Reshaping a nanobody against a DsrE family protein

The target is a DsrE family protein from Gammaproteobacteria: MRLFSLILLLSLSSLSMADTQVDRLLEADDAPVGVVFEIIEDDDDALGWALPKVARLSAQLRKRFPELPIAVVSHGREQFGLLADEAEGLMAPIHDKAQKLRDDDIDLHVCGVHAGWDGYTPEDYPAYVDVSPSGPAQIRDYRNLGFVLIVLQGPDY

The starting nanobody, numbered sequentially along its chain like the target, is: EVQLVESGGGVVQPGGSLRLSCAASGFTLSGNMLYWYRQAAGIERELIASIFSSSRRAYVDSVKGRFTISRDNSENTMYLQMNSLRAEDTGLYYCASMPLVREGGRWVAKRYWGQGTLVTVSS

Predicted structure:
């Protein structure tokens, strides 16, 4: 009876590596300098799950640390969901979520070099999106400022 | 040609203030990430402040609350206001940016540096 209940509770709860990293930060005595979330996926639609996950984790972090600087770097195939020409139609929910993050003072970056390989320029993204010259370089710069890197891995199991 | 030129360094007493300038040519500061680095004698350059294209700012803990990075897009110039200076702030100060440029038919990201301006904090 108790063993079955314990097994059922454990099987309903699955933590990602990102959830585990956030839990560690929440247990720390002091806030980190900031948090940067990395998204790098082969799936054009991945911002559909990744941006809500950023929002959830950011809310947890800011409940504990209200002034915590938070940024997102998207530099896989999913970054093209933020193209301005994609702001209506199927990608409108992604743009709505992305704009909500910006309204909550969360910086949102895409990779300019990656965009350029596909023939896009920074002007092809909405003004609320920061087009970093290089996604990896942007992450390195955040880390050099003392930000903690949290890599978002695919959807929850 | 991309160029960055720092100015405004000098000798100041502890507790004093300086304002550094970084004039850019060959690209616009608007829409680009902008950086200030510091290099003390015998140490590698360290990133100390950044202003993003969104105008959000970030600082390392050692300068937070004392230094303010800013940008004037109409003059294509970035600034570092340094207040409450300490002896450990002594060093060569560099501005940097990484504009996306076209080379050989490809887009490349390349970090460009100024030549540095010296700040000495001594009594």

All structures and binding outcomes here are computed predictions, and none has been measured.

Replacing the nanobody's alanine 58 with valine in CDR2 and methionine 98 with glutamine in CDR3 leaves binding about equal: true or false? False; predicted binding is weaker, so the starting design remains the current lead. Neither design can be placed reliably on the target, so contacts cannot explain the difference.

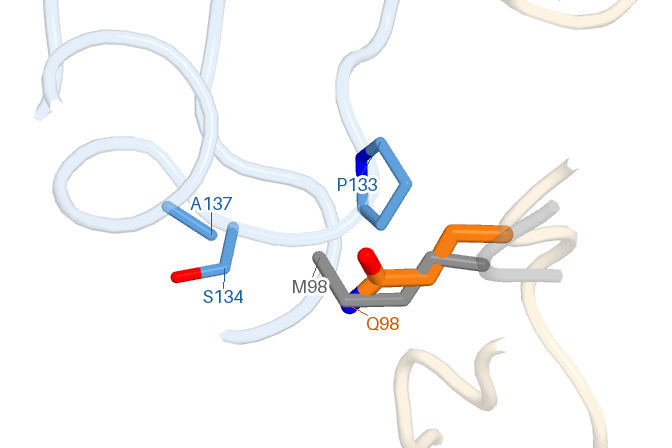
Methionine 98 to glutamine near target Pro133, Ser134 and Ala137, with the old side chain gray, the new one orange and target residues blue. Dashes in these pictures mark polar contacts in a single prediction; the text goes by what most predictions agree on, which may be fewer bonds.

Is binding stronger or weaker with arginine 56 to threonine in CDR2 and arginine 111 to glutamine in CDR3? Weaker, by prediction. The nanobody gives up two positive charges, and its placement stays uncertain.

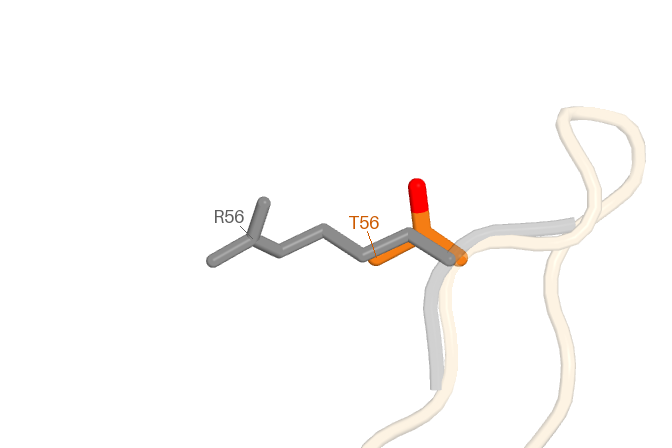
Arginine 56 to threonine, with the old binder overlaid on the new pose and no target residue close enough to draw.

Gain, loss or no change from phenylalanine 52 to arginine in CDR2 and arginine 111 to histidine? A predicted loss. This candidate effectively moves a positive charge between loops without settling on a binding site.

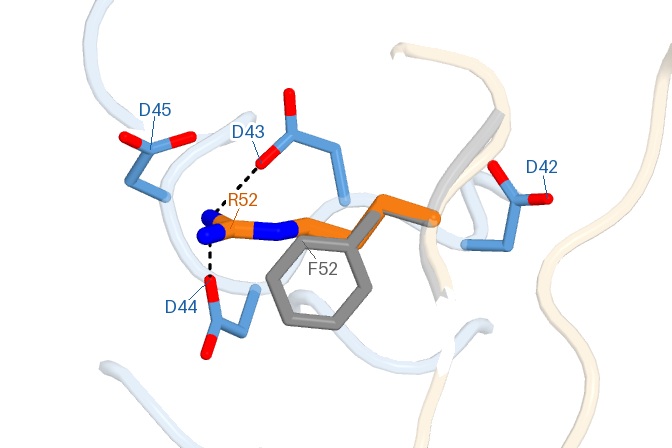
Phenylalanine 52 to arginine near target Asp42 through Asp45, with the old binder overlaid on the new pose.

Does pairing arginine 56 to leucine with methionine 98 to tyrosine enhance binding? No, it reduces modelled binding. A charged side chain turns hydrophobic and a flexible one aromatic, but no dependable structure shows what either meets.

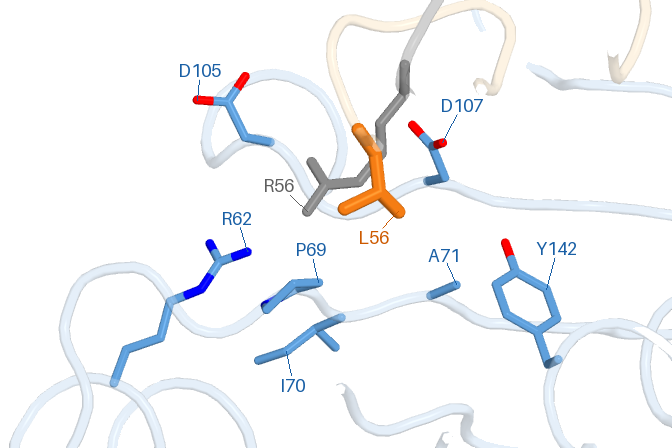
Arginine 56 to leucine near target Arg62, Pro69, Asp105 and Asp107.

True or false: tyrosine 35 to serine in CDR1, with serine 54 to tyrosine in CDR2, strengthens binding? False; binding is expected to weaken. Shifting an aromatic ring between these loops leaves the interface unresolved.

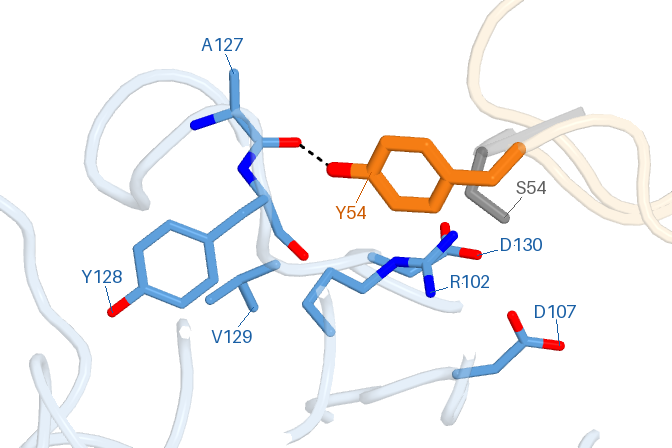
Serine 54 to tyrosine near target Arg102, Asp107 and Asp130.

Does a candidate with tyrosine 35 to lysine and, in CDR3, alanine 109 to leucine bind about as well as the current lead? No, it is predicted to bind worse. With no trustworthy placement, the effects of added charge and added bulk remain unexplained.

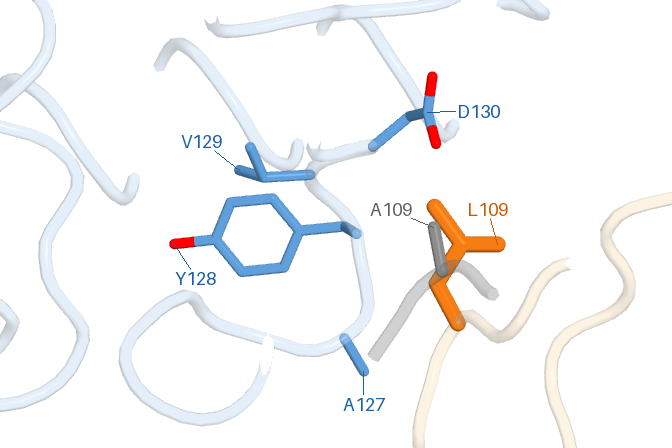
Alanine 109 to leucine near target Ala127 through Asp130, with the old binder overlaid on the new pose.

Stronger or weaker after phenylalanine 52 to arginine and serine 53 to aspartate? Computed binding is weaker. Opposite charges now sit side by side in CDR2, and the nanobody's orientation remains doubtful.

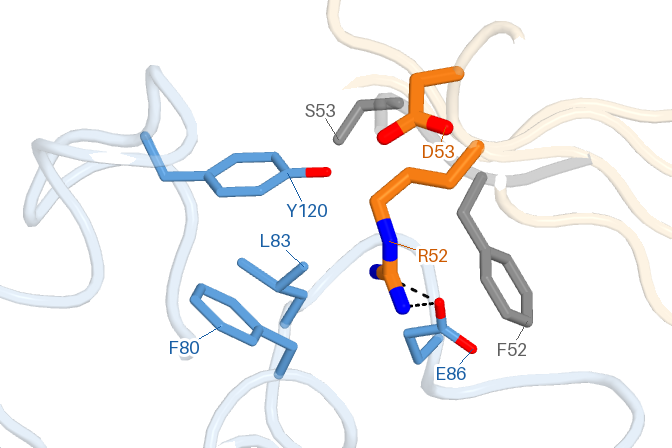
Phenylalanine 52 to arginine and serine 53 to aspartate near target Phe80, Leu83, Glu86 and Tyr120, with the old binder overlaid on the new pose.

Do arginine 56 to serine and arginine 111 to glutamate bring a gain, a loss or no change? A modelled loss, again without a clear interface. Both candidates that remove this arginine pair fall behind, hinting that positive charge is useful here.

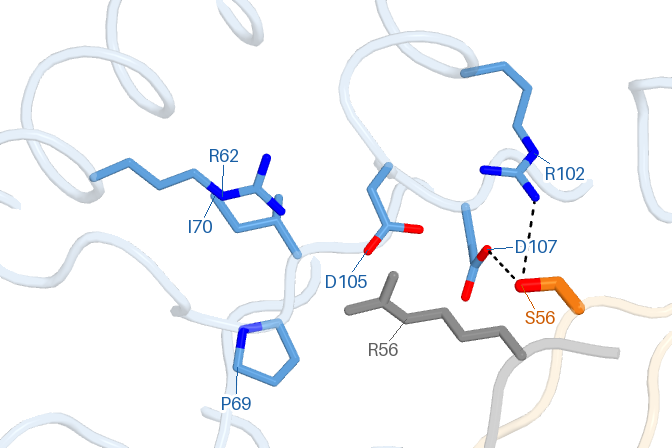
Arginine 56 to serine near target Arg62, Asp105 and Asp107.

Is binding enhanced by tyrosine 59 to serine in CDR2 and methionine 98 to tryptophan? No, predicted binding falls, and the starting design is still the current lead. There are no reliable contacts to say why.

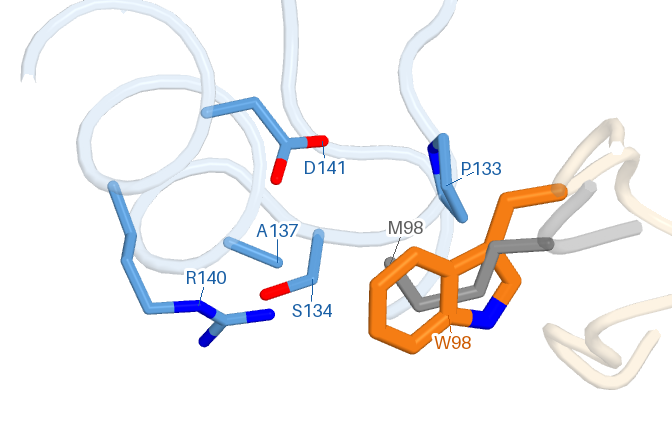
Methionine 98 to tryptophan near target Pro133, Ala137 and Asp141.

True or false: alanine 58 to valine, with valine 108 to phenylalanine in CDR3, strengthens binding? True; predicted binding improves, and this candidate becomes the current lead. The nanobody now has a well-defined position, with its Val58 against target Leu145 and its Phe108 just grazing target Val113. Branched, hydrophobic valine suits a leucine neighbor, but it appeared earlier in a losing pair with Gln98, and neither replacement can be credited alone.

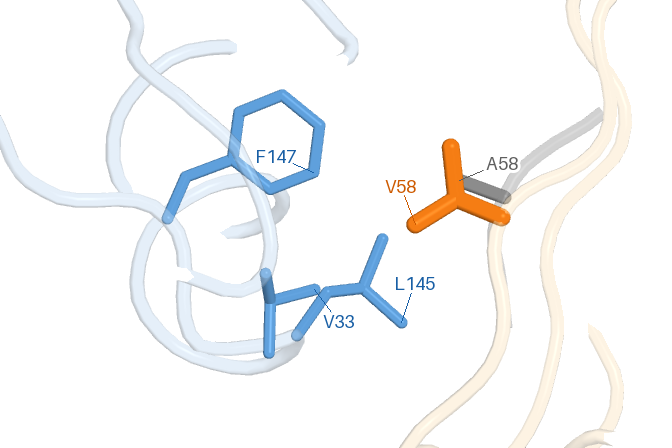
Alanine 58 to valine near target Val33, Leu145 and Phe147.

Methionine 98 to glutamine and tryptophan 107 to leucine, both in CDR3, leave binding about equal: true or false? False; modelled binding is far worse. In the current lead, nanobody Met98 rests on target Pro133 and Ala137, while nanobody Trp107 covers target Gly116. The candidate loses its defined position, possibly because polar glutamine suits that nonpolar patch poorly and leucine offers less surface than tryptophan.

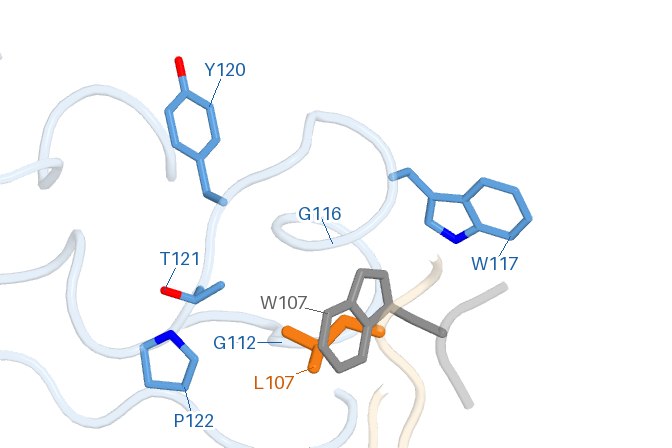
Tryptophan 107 to leucine near target Gly112, Gly116 and Trp117.

Is binding stronger or weaker with serine 50 to glutamate and serine 54 to glutamate, both in CDR2? Much weaker, by prediction. Nanobody Ser50 lightly brushes target Leu145, and nanobody Ser54 skims target Arg102, Asp107 and Asp130. With the glutamates, no reliable placement survives. Plausibly, one crowds a charge against leucine while the other is repelled by the aspartates.

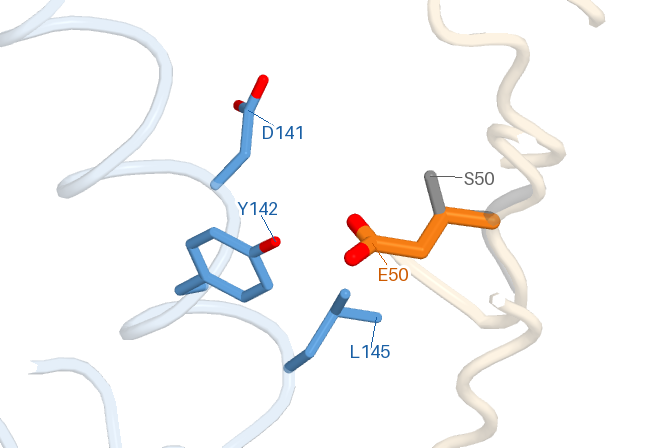
Serine 50 to glutamate near target Asp141, Tyr142 and Leu145, with the candidate overlaid on the earlier design's pose.

Gain, loss or no change from glycine 31 to tryptophan in CDR1 and serine 54 to arginine? A predicted gain, and both join the current lead. Nanobody position 31 makes no consistent target contact before or after. The new Arg54 only grazes target Ala127 and Asp130, though its positive charge may suit this acidic neighborhood better than glutamate does.

Nearby contacts also shift: nanobody Phe52 leaves target Asp107 for the helix bearing Gln138, Asp141 and Leu145, and nanobody Ser53 loses its hydrogen bond to target Asp130. The gain may reflect this rearrangement, which either replacement could cause.

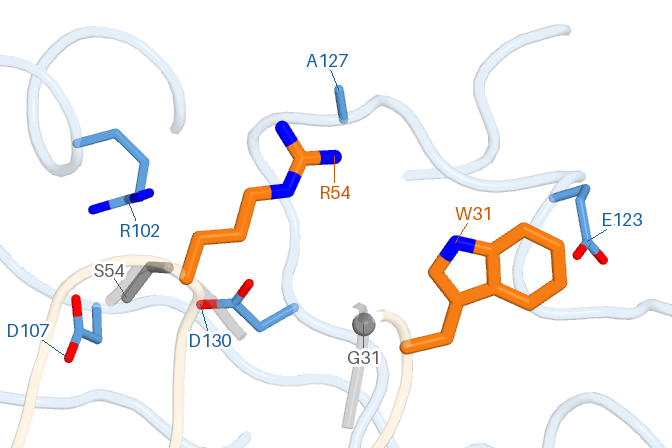
Serine 54 to arginine and glycine 31 to tryptophan, with target Arg102, Asp107, Glu123, Ala127 and Asp130.

Do tryptophan 107 to leucine and arginine 111 to leucine enhance binding? No, they sharply reduce computed binding. The current lead sets its Trp107 on target Gly116 and its Arg111 in a salt bridge with target Asp141, whereas this candidate cannot be placed with confidence. Leucine cannot form that bridge, which may contribute, since every candidate replacing Arg111 has fared worse.

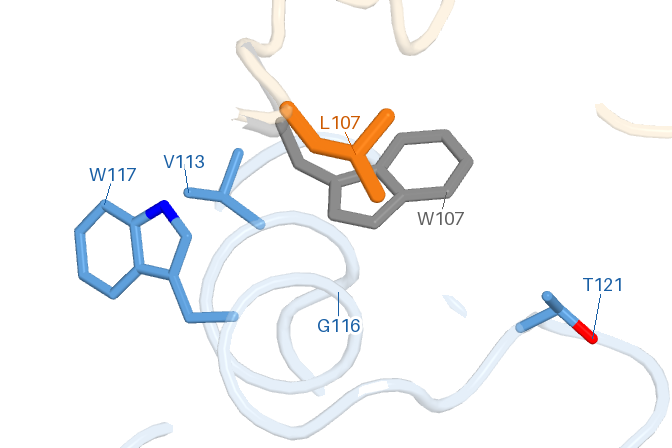
Tryptophan 107 to leucine near target Val113, Gly116, Trp117 and Thr121.

True or false: methionine 98 to glutamine and tryptophan 107 to leucine strengthen binding when made in the updated lead? False; predicted binding is again far weaker. This time the contacts can be read. Nanobody Leu107 still lies against target Gly116, but nanobody Gln98 merely skims target Pro133, Ser134 and Ala137, losing methionine's snug fit. Nanobody Val60 also parts from target Leu145, and nanobody Leu100 from target Pro122. The pair appears to loosen packing well beyond the replaced residues.

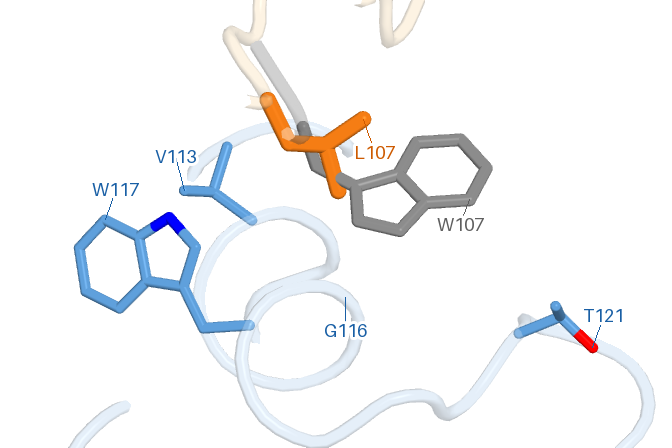
Tryptophan 107 to leucine beside target Val113, Gly116, Trp117 and Thr121.

A candidate with tyrosine 35 to aspartate and phenylalanine 52 to leucine binds about as well as the current lead: true or false? False; it is predicted to bind far better, and both replacements are kept. Nanobody Leu52 retains phenylalanine's packing against target Asp141, Tyr142 and Leu145, and now makes a backbone hydrogen bond with target Gln138. Nanobody Asn32 gains a hydrogen bond to the backbone of target Val131, while nanobody Met33 trades target Ser132 for Ala137 and Gln138.

Smaller side chains may let both loops seat more closely. The local contacts at position 35 do not explain the gain, however: nanobody Tyr35 packs against and hydrogen-bonds to target Asp141, whereas Asp35 puts a like charge beside it.

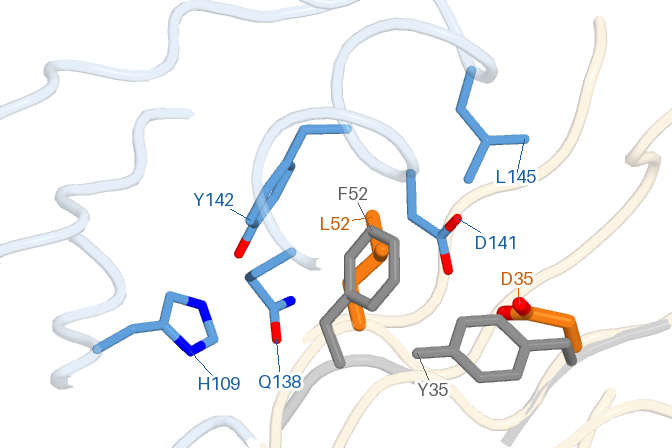
Phenylalanine 52 to leucine and tyrosine 35 to aspartate near target His109, Gln138, Asp141, Tyr142 and Leu145.

This candidate is the best overall, with a confidently modelled interface and far better predicted binding than the start. It carries Trp31, Asp35, Leu52, Arg54, Val58 and Phe108: EVQLVESGGGVVQPGGSLRLSCAASGFTLSWNMLDWYRQAAGIERELIASILSRSRRVYVDSVKGRFTISRDNSENTMYLQMNSLRAEDTGLYYCASMPLVREGGRWFAKRYWGQGTLVTVSS

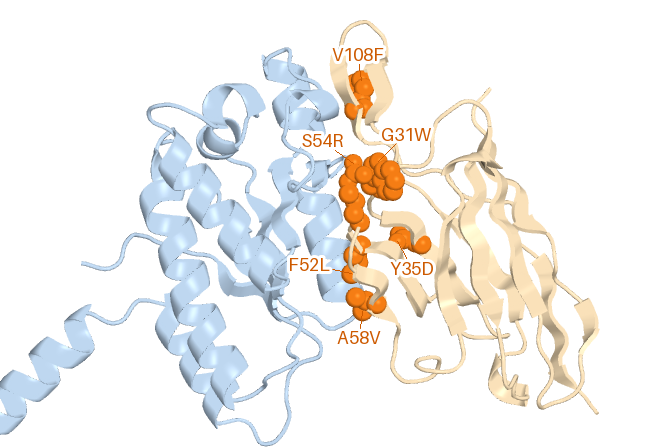
The final complex, with the target pale blue, the nanobody pale orange and side chains that differ from the start as orange spheres.

The predictions favor a binder that covers this target's nonpolar patches with hydrophobic side chains. Nanobody Leu52, Val58 and framework Leu47 gather around target Leu145. Flexible Met33 and Met98 cover target Pro133 and Ala137, with the nanobody's small Ala109 alongside. Nanobody Leu100 meets target Gly112, Val113 and Pro122, and the broad ring of nanobody Trp107 lies over target Gly116.

They also favor positive charges and hydrogen-bond donors facing the target's aspartates. In the final model, nanobody Arg54 forms a salt bridge with target Asp130, Arg56 with target Asp105 and Asp107, and Arg111 with target Asp141. Nanobody Ser53 and Ser55 add hydrogen bonds to target Asp107.

Because replacements always come in pairs, advice on single positions is an inference, and the nanobody's Asp35 may simply be tolerated. Within that limit, the predictions argue against removing its Arg56 or Arg111, putting glutamates at 50 and 54, shrinking Trp107 to leucine, or exchanging Met98 for glutamine or a bulky aromatic.